Reading the interface of a minibinder, one mutant at a time

The starting design is a 63-residue minibinder with three helices, modelled against a dual OB domain-containing protein.

Target sequence: MDVIIVSKTHMSNAACVGGILANGRFVRLLNSDGYNQDSDTDLEVGDVFTITFSERTDKRPPHVEDILVYSLEHKFSFPSIEKMVDYLTVKLKVRIWKGSPDILFDGKLNWTNSGSGYINEENGICKNSVGFWISDRDLTKKIFYDKTRYNYPNTNGWRSLPFVGYGNAVENIPAGTLMRVSLARWWDTNGTTEERCSLQLSGWYGLPEPDTKNEEEEDDLPF

Starting binder: MRDPYDPPNGEYSESDFFTFLDSIIELIEEQGMSKDAAIESLRGLPRVTPAMVAEARRIFGKQ

Predicted structure:
Amino acid sequence: MDVIIVSKTHMSNAACVGGILANGRFVRLLNSDGYNQDSDTDLEVGDVFTITFSERTDKRPPHVEDILVYSLEHKFSFPSIEKMVDYLTVKLKVRIWKGSPDILFDGKLNWTNSGSGYINEENGICKNSVGFWISDRDLTKKIFYDKTRYNYPNTNGWRSLPFVGYGNAVENIPAGTLMRVSLARWWDTNGTTEERCSLQLSGWYGLPEPDTKNEEEEDDLPF
Amino acid sequence: MRDPYDPPNGEYSESDFFTFLDSIIELIEEQGMSKDAAIESLRGLPRVTPAMVAEARRIFGKQ
Repeated sequence: MDVIIVSKTHMSNAACVGGILANGRFVRLLNSDGYNQDSDTDLEVGDVFTITFSERTDKRPPHVEDILVYSLEHKFSFPSIEKMVDYLTVKLKVRIWKGSPDILFDGKLNWTNSGSGYINEENGICKNSVGFWISDRDLTKKIFYDKTRYNYPNTNGWRSLPFVGYGNAVENIPAGTLMRVSLARWWDTNGTTEERCSLQLSGWYGLPEPDTKNEEEEDDLPF
Repeated sequence: MRDPYDPPNGEYSESDFFTFLDSIIELIEEQGMSKDAAIESLRGLPRVTPAMVAEARRIFGKQ
């Protein structure tokens, strides 16, 4: 079956790879041993592969997207991210949540006082752990404790999503931009008996890279 | 089969680290804990690695 690669995030020795199957289904591409792809994997966003795979049998909802990939053959690459997005939205008509963050994940998100979203067992578990989102408002970058978040203006303050992707963070994500959101794995986040799956922003499509001309100054280098 | 989100030994994902940070912030802001006490109370959780603790101490030590 064909898969479109739509997400790649790196750890030092591994890559978390997300895709869309030809039937519009969201998947996470594990290797045949059930681990994340190697960090040097040939899978890149915008690629189409023909794959053979099996379902992971011990999935815990809402994390239902995992597949074990046994064979990969590159078929073609989209000439641009814009062409990939057009195919996903026009041809495959993949599900896209449109509106405020409150509609994400079947409307089952809970929110902390500081504006972080999460799923718990008590309020109900959504059907899936990844999806596409088009916000009805701009999201603004905020640095909070040295980490990048994107804030959505809400009547009682902000809905705040941590940015867990790689690459240069933009200052503003305009309303109408296609984004990818995800739920973190189940976690007892503060030593309570309640486990949560935290809402996170994985990335976006079709925005220009931030202007790098200011980086001609050597004092911006991280080393 | 182990959790496919488990990183290699001694490493952590950005997803896990943000979950850990949000837990620390909630203890500070909701329960009035000090930064050091909040980090120490969570360091024993199964998915919290020494590298995560060290990075959290660096981030909150700037404050």

The binder's opening loop lies by target R28 and R185, forming salt bridges to the latter. Helix 1 runs past target K147, V164 and W187, while helix 3 meets target Y145 and D146. All structures and binding effects here come from computation, not measurement.

Substitutions are always in the binder. Each mutant is built on the reference, the best design so far, and replaces it only if predicted to bind better.

Problem: Binder P4 touches target L30, N36 and R56, F18 touches P162 and its neighbors, I25 meets F144 and Y145, and E26 pairs with R196. How does P4->F/F18->L/I25->T/E26->R compare with the reference?

Solution: It probably underperforms. The contacts with target L30, N36, P162 and Y145 disappear from these positions, and R26 puts a positive charge beside target R196. Repulsion and reduced packing may both contribute.

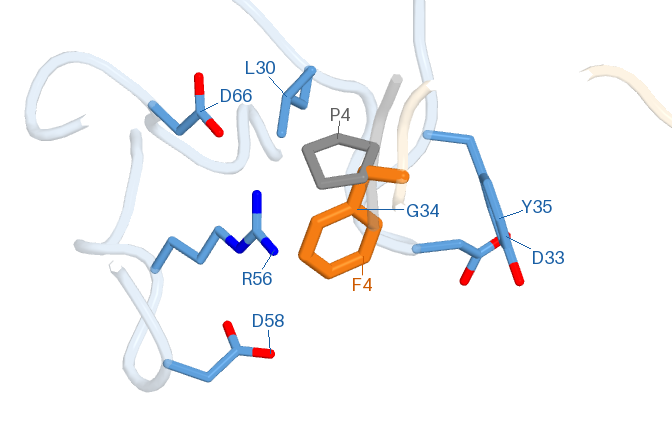
P4->F near target L30, Y35 and R56, with the old side chain gray, the new one orange and target residues blue. Only one of the repeated predictions is pictured each time, with dashes for its possible hydrogen bonds; only those that persist from model to model count as bonds in the text.

Problem: Binder R2 grazes target Y35 and R56, S15 and S23 hydrogen-bond to Q200 and T189, and I59 rests on Y145. Where should R2->Y/S15->D/S23->N/I59->A rank?

Solution: Below the reference in predicted binding. No reliable pose emerges, so the cause is unclear, though the small serines may be hard to replace.

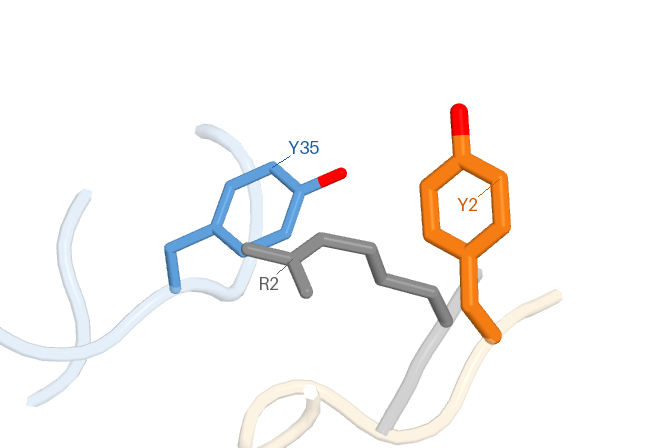
R2->Y beside target Y35.

Problem: Binder E11 hydrogen-bonds to target S12, and I25 leans on F144 and Y145. After E11->I/I25->V, how well does the design bind?

Solution: Probably about as well as before. Valine still reaches both aromatic rings. The bond to target S12 goes, as do the salt bridges from binder D6 and D16 to target R185, with no evident net cost.

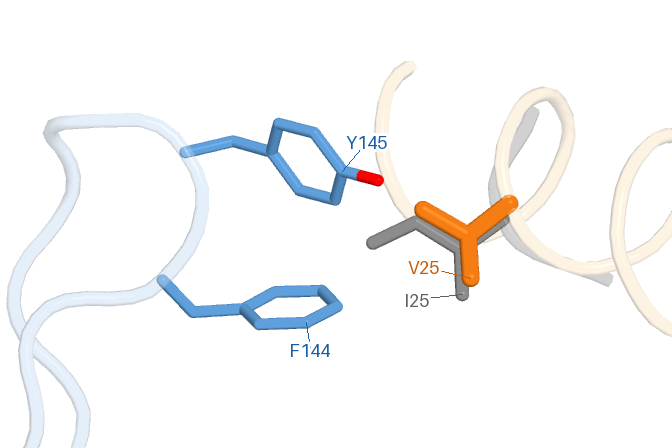
I25->V with target F144 and Y145.

Problem: Binder R2 is peripheral, D3 pairs with target R185, E30 hydrogen-bonds to N113, and F60 touches Y145. Evaluate R2->I/D3->E/E30->H/F60->E.

Solution: It probably falls far short of the reference, and its placement is uncertain. A charge in place of the hydrophobic F60 is one plausible cause.

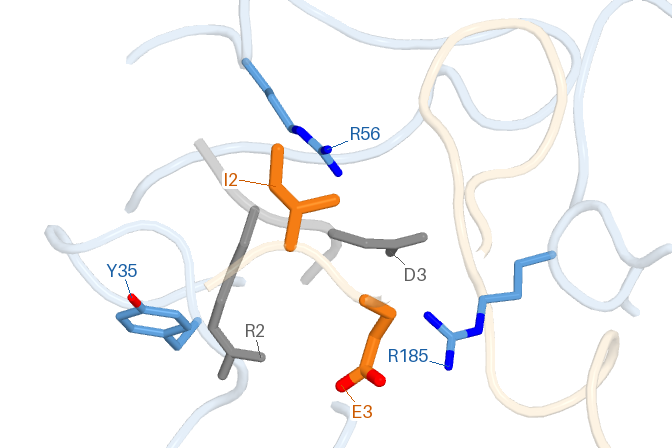
D3->E and R2->I, laid onto the reference pose, near target Y35, R56 and R185.

Problem: Binder T19 sits against target W187, and F60 against Y145. How should T19->A/F60->M be ranked?

Solution: Above the reference, by prediction, so it becomes the new reference. Both contacts persist and binder S23 gains a hydrogen bond to target W187, although Y5 loses its bond to target R28. A smaller residue 19 may let the helix settle against the tryptophan, but flexible methionine could also be responsible.

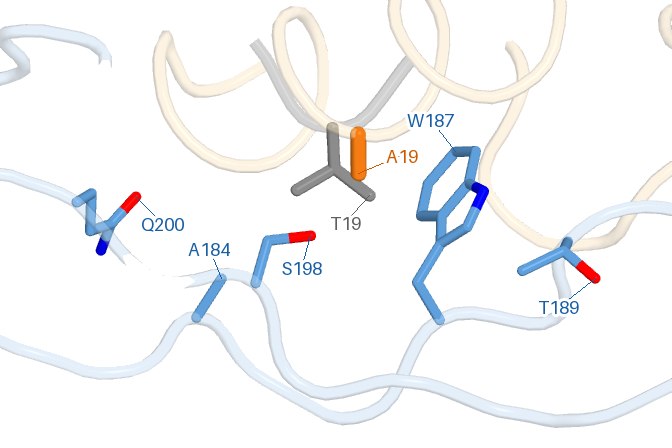
T19->A near target A184, W187 and Q200.

Problem: Binder Y5 lies against target R28 and R185, while P46 only brushes W187. What happens to binding after Y5->D/P46->K?

Solution: It is probably much weaker than before. With no dependable pose, this mutant alone cannot tell us which substitution does the harm.

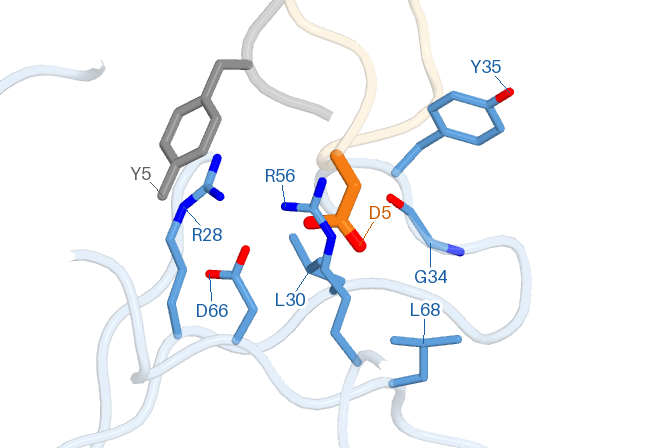
Y5->D, laid onto the reference pose, near target R28, L30 and R56.

Problem: Binder Y5 again starts against target R28 and R185. Evaluate Y5->D alone.

Solution: It probably outperforms the reference, and it is carried forward. D5 makes a salt bridge with target R28 and still touches R185, so an acid appears to suit this arginine-rich patch. Suspicion for the previous result shifts to P46->K.

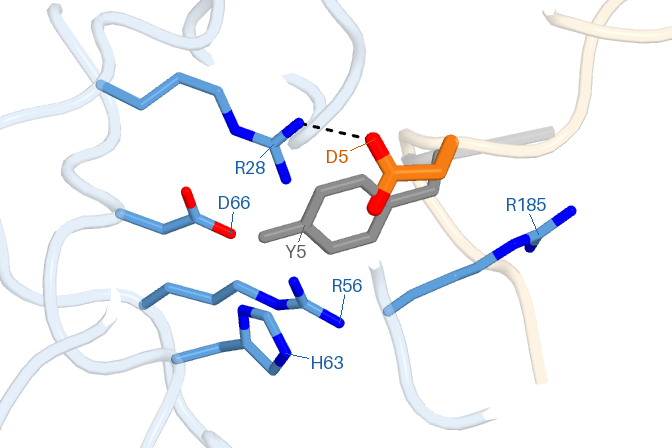
Y5->D with target R28 and R185.

Problem: Binder P4 touches target L30, N36 and R56, D16 pairs with R185, F17 rests on K147, and L45 on D188 and N190. Where does P4->S/D16->M/F17->E/L45->N rank?

Solution: Far below the reference in predicted binding. E17 gains a salt bridge to target K147, and N45 makes hydrogen bonds. However, S4 hardly reaches the target, and binder positions 3, 6 and 16 no longer pair with target R185. The new bonds apparently cannot make up for a loosened opening loop.

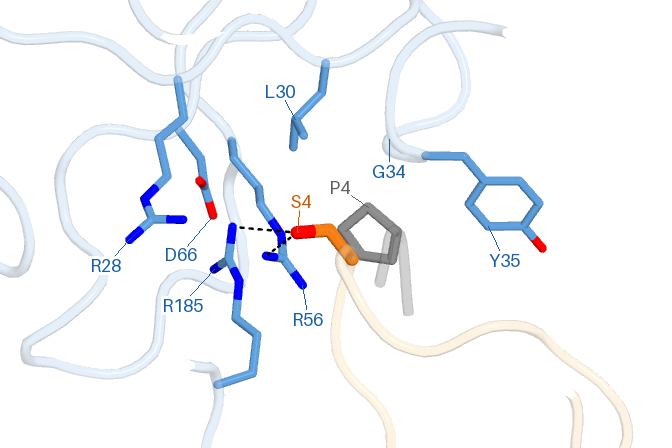
P4->S near target R28, L30 and R56.

Problem: Binder F18 covers target K147, P162 and V164, E30 bonds to N113, L42 touches N190, and R47 lies on R185 and W187. How well does F18->L/E30->I/L42->V/R47->M bind?

Solution: Probably less well than before. L18 keeps the same partners and M47 removes a like-charge pairing, but I30 cannot form the side-chain hydrogen bond and V42 loses steady contact. Binder D22 and S23 also lose bonds to target S116 and T189. These losses may outweigh the relief.

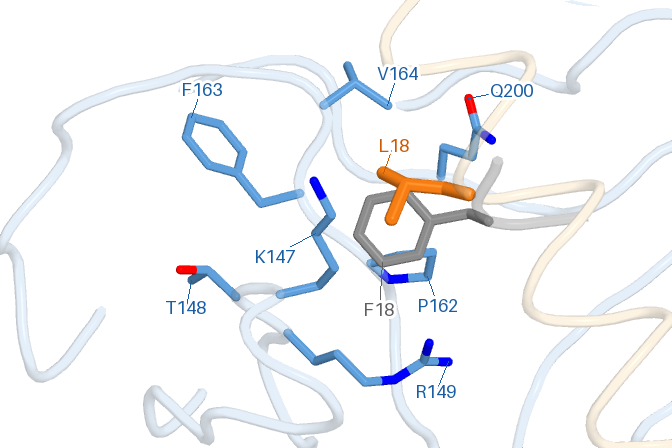
F18->L near target K147, P162 and V164.

Problem: Binder M1 has no lasting contact, R2 touches target Y35, A19 meets W187, and R47 lies on W187 and the like-charged R185. Evaluate M1->L/R2->P/A19->S/R47->Y.

Solution: It probably beats the reference, and all four substitutions are kept. L1 reaches target R56, while P2 fits against G34 and Y35 and bonds to R56 through its backbone. S19 stays on target W187, and Y47 keeps the packing without the positive charge. A better-seated loop and less repulsion are plausible reasons, though neither is isolated.

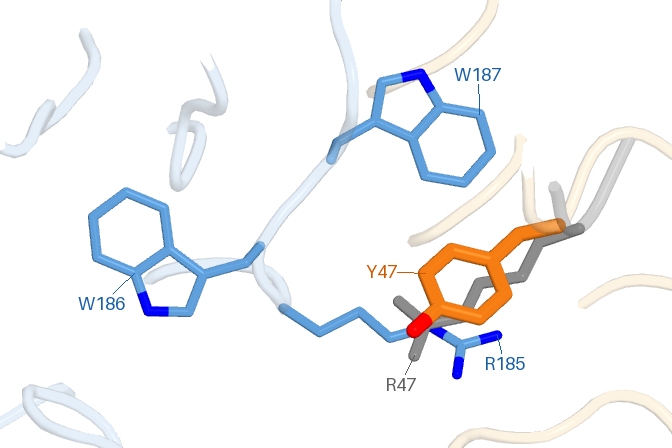
R47->Y with target R185, W186 and W187.

Problem: Binder Q63 ends the chain against target Y145. How should Q63->H be ranked?

Solution: Level with the reference, by prediction. Histidine keeps that contact and adds a hydrogen bond to target D146. A bond at a chain end may be worth little when water can do the same job.

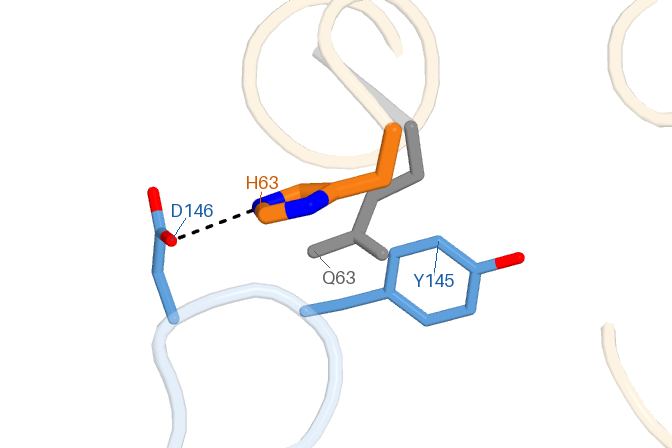
Q63->H beside target Y145 and D146.

Problem: Binder S19 touches target W187, E30 bonds to N113, P46 skims W187 and D188, and Q63 meets Y145. After S19->N/E30->N/P46->K/Q63->H, how does binding look?

Solution: Probably much worse than before, with no trustworthy pose. Asparagine could crowd position 19, but P46->K is again present and may be enough.

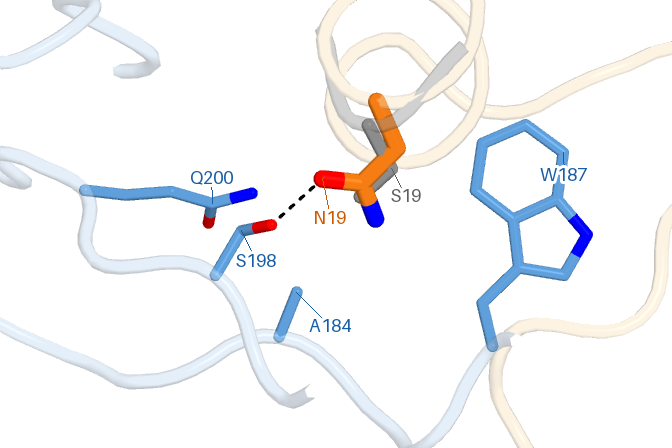
S19->N near target A184, W187 and Q200.

Problem: Binder E30 hydrogen-bonds to target N113, and L42 in helix 2 touches N190. Evaluate E30->Q/L42->P.

Solution: It probably trails the reference. Both contacts fade, and binder S23 loses its hydrogen bonds to target W187 and T189. Proline lacks the backbone NH that helices use, so it may distort this region.

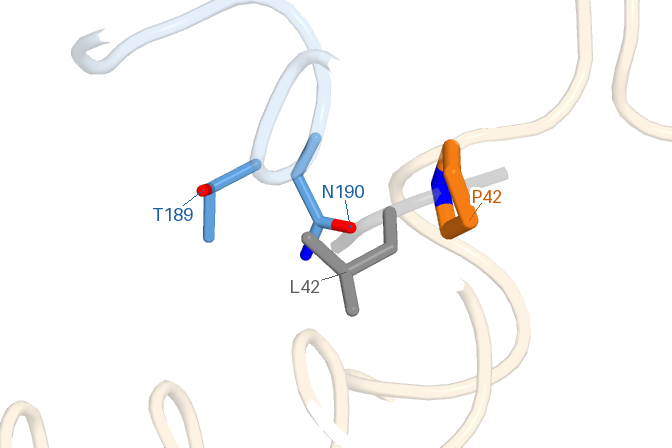
L42->P near target T189 and N190.

Problem: Binder S15 bonds to target Q200, F17 rests on K147, I25 meets F144 and Y145, and E29 grazes N113 and S114. Where does S15->K/F17->N/I25->F/E29->Q rank?

Solution: Far below the reference in the prediction, which finds no convincing pose. A long, positive lysine near target R185 could be at fault, but so could the altered hydrophobic face of helix 1.

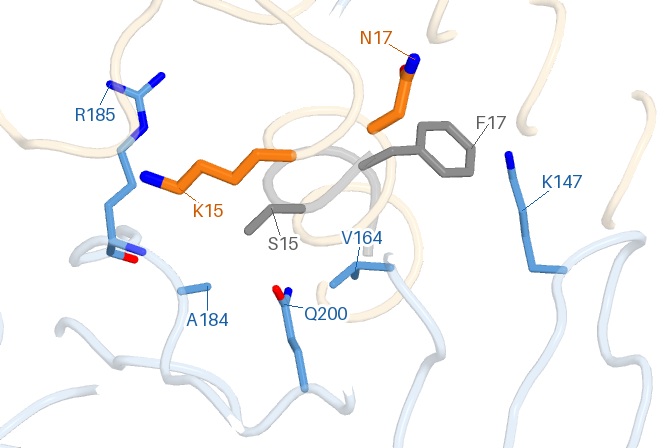
S15->K and F17->N, laid onto the reference pose, near target K147, R185 and Q200.

Problem: Binder P2 contacts target G34, Y35 and R56, D5 pairs with R28, S15 bonds to Q200, and D16 pairs with R185. How well does P2->K/D5->Y/S15->Q/D16->Y bind?

Solution: Probably far less well than before. Q15 finds a hydrogen bond to target T9, but K2 and Y5 hardly touch the target, and binder positions 5, 6 and 16 lose their salt bridges. Removing acids and adding a lysine likely spoils the match with the target's arginines.

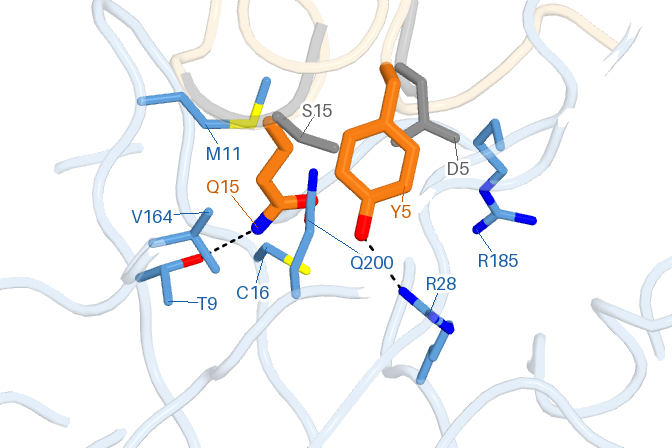
S15->Q and D5->Y near target T9, R28, R185 and Q200.

Problem: Binder F18 covers target K147, P162 and V164, while L42, V48 and Q63 touch N190, W187 and Y145 respectively. Evaluate F18->M/L42->F/V48->E/Q63->F.

Solution: It probably underperforms the reference. M18 keeps its partners and F42 shifts onto target T189, T192 and T193, while E48 and F63 make no stable contact. Lost hydrophobic cover on target W187 is one possible explanation.

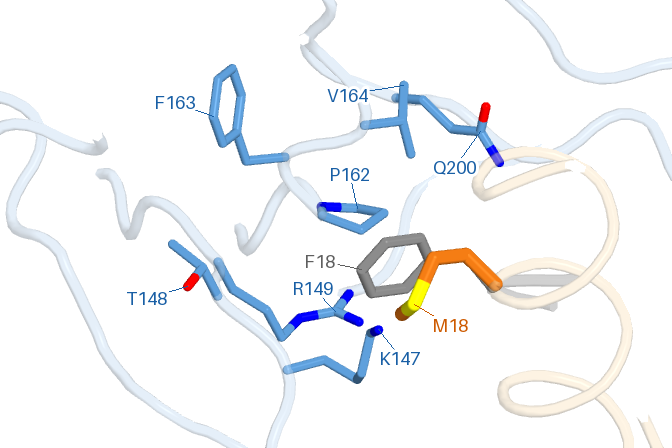
F18->M near target K147, P162 and V164.

Problem: Binder P46 lightly touches target W187 and D188, and Q63 rests on Y145. How should P46->K/Q63->H be ranked?

Solution: Far below the reference, by prediction, and without a reliable pose. Since Q63->H alone made little difference, P46->K is the likely cause. Proline's slight contacts do not explain this, but its rigidity may shape the loop, or lysine's charge may be unwelcome.

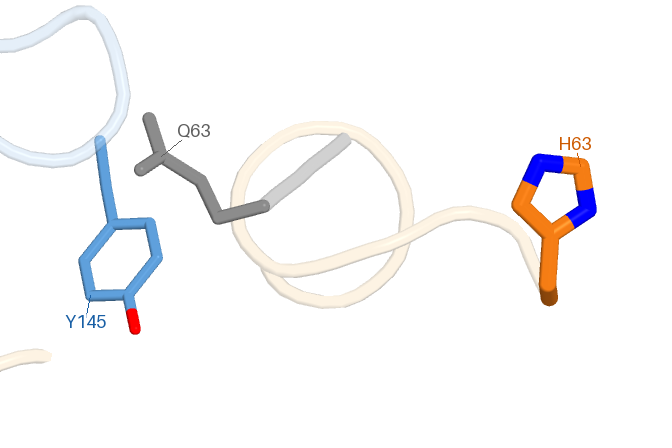
Q63->H, laid onto the reference pose, beside target Y145.

Problem: Binder Y12 has no persistent contact with the target. After Y12->F, how well does the design bind?

Solution: Probably about as well as before. F12 also stays clear of the target, so the missing hydroxyl seems unimportant.

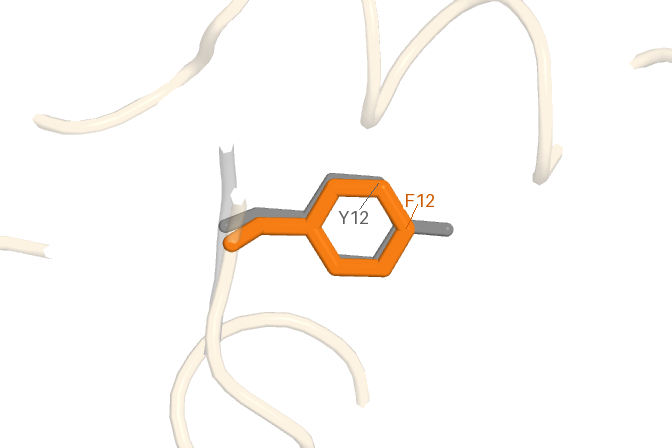
Y12->F, with no target residue near enough to draw.

The best design carries M1->L/R2->P/Y5->D/T19->S/R47->Y/F60->M. It has a confidently modelled interface and is predicted to bind far better than the start.

Final binder: LPDPDDPPNGEYSESDFFSFLDSIIELIEEQGMSKDAAIESLRGLPYVTPAMVAEARRIMGKQ

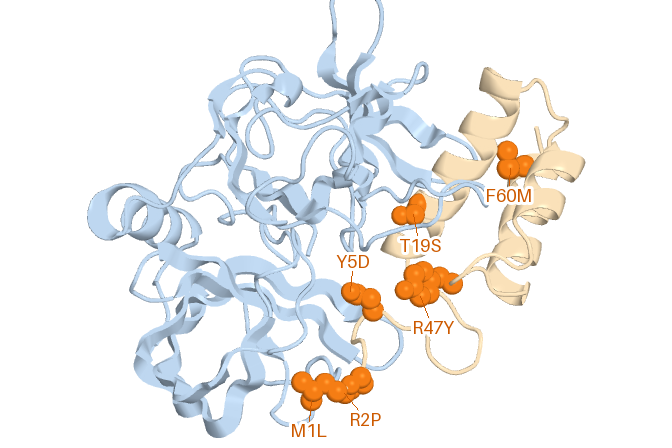
The final complex, with the target pale blue, the binder pale orange and side chains that differ from the start as orange spheres.

For this target, the predictions favor acids facing its arginines. The clearest case is binder D5 against target R28, with D3, D6 and D16 around R185 and E26 at R196. Binder P2 and P4 accompany a closely seated opening loop. Target W187 appears to want a small residue at binder position 19, with uncharged packing from F20, Y47, V48 and M52, and a hydrogen bond from S23.

The favored designs also keep binder S15 at target Q200, E30 at N113, F17 and F18 by K147, L42 at N190, and hydrophobic residues at 25, 59 and 60 against Y145. Most of these changed only in groups, so their individual importance is uncertain. The predictions argue for keeping binder P46, and for avoiding lysine there, positive charges near the target's arginines, proline in helix 2 and polar replacements for hydrophobic contacts.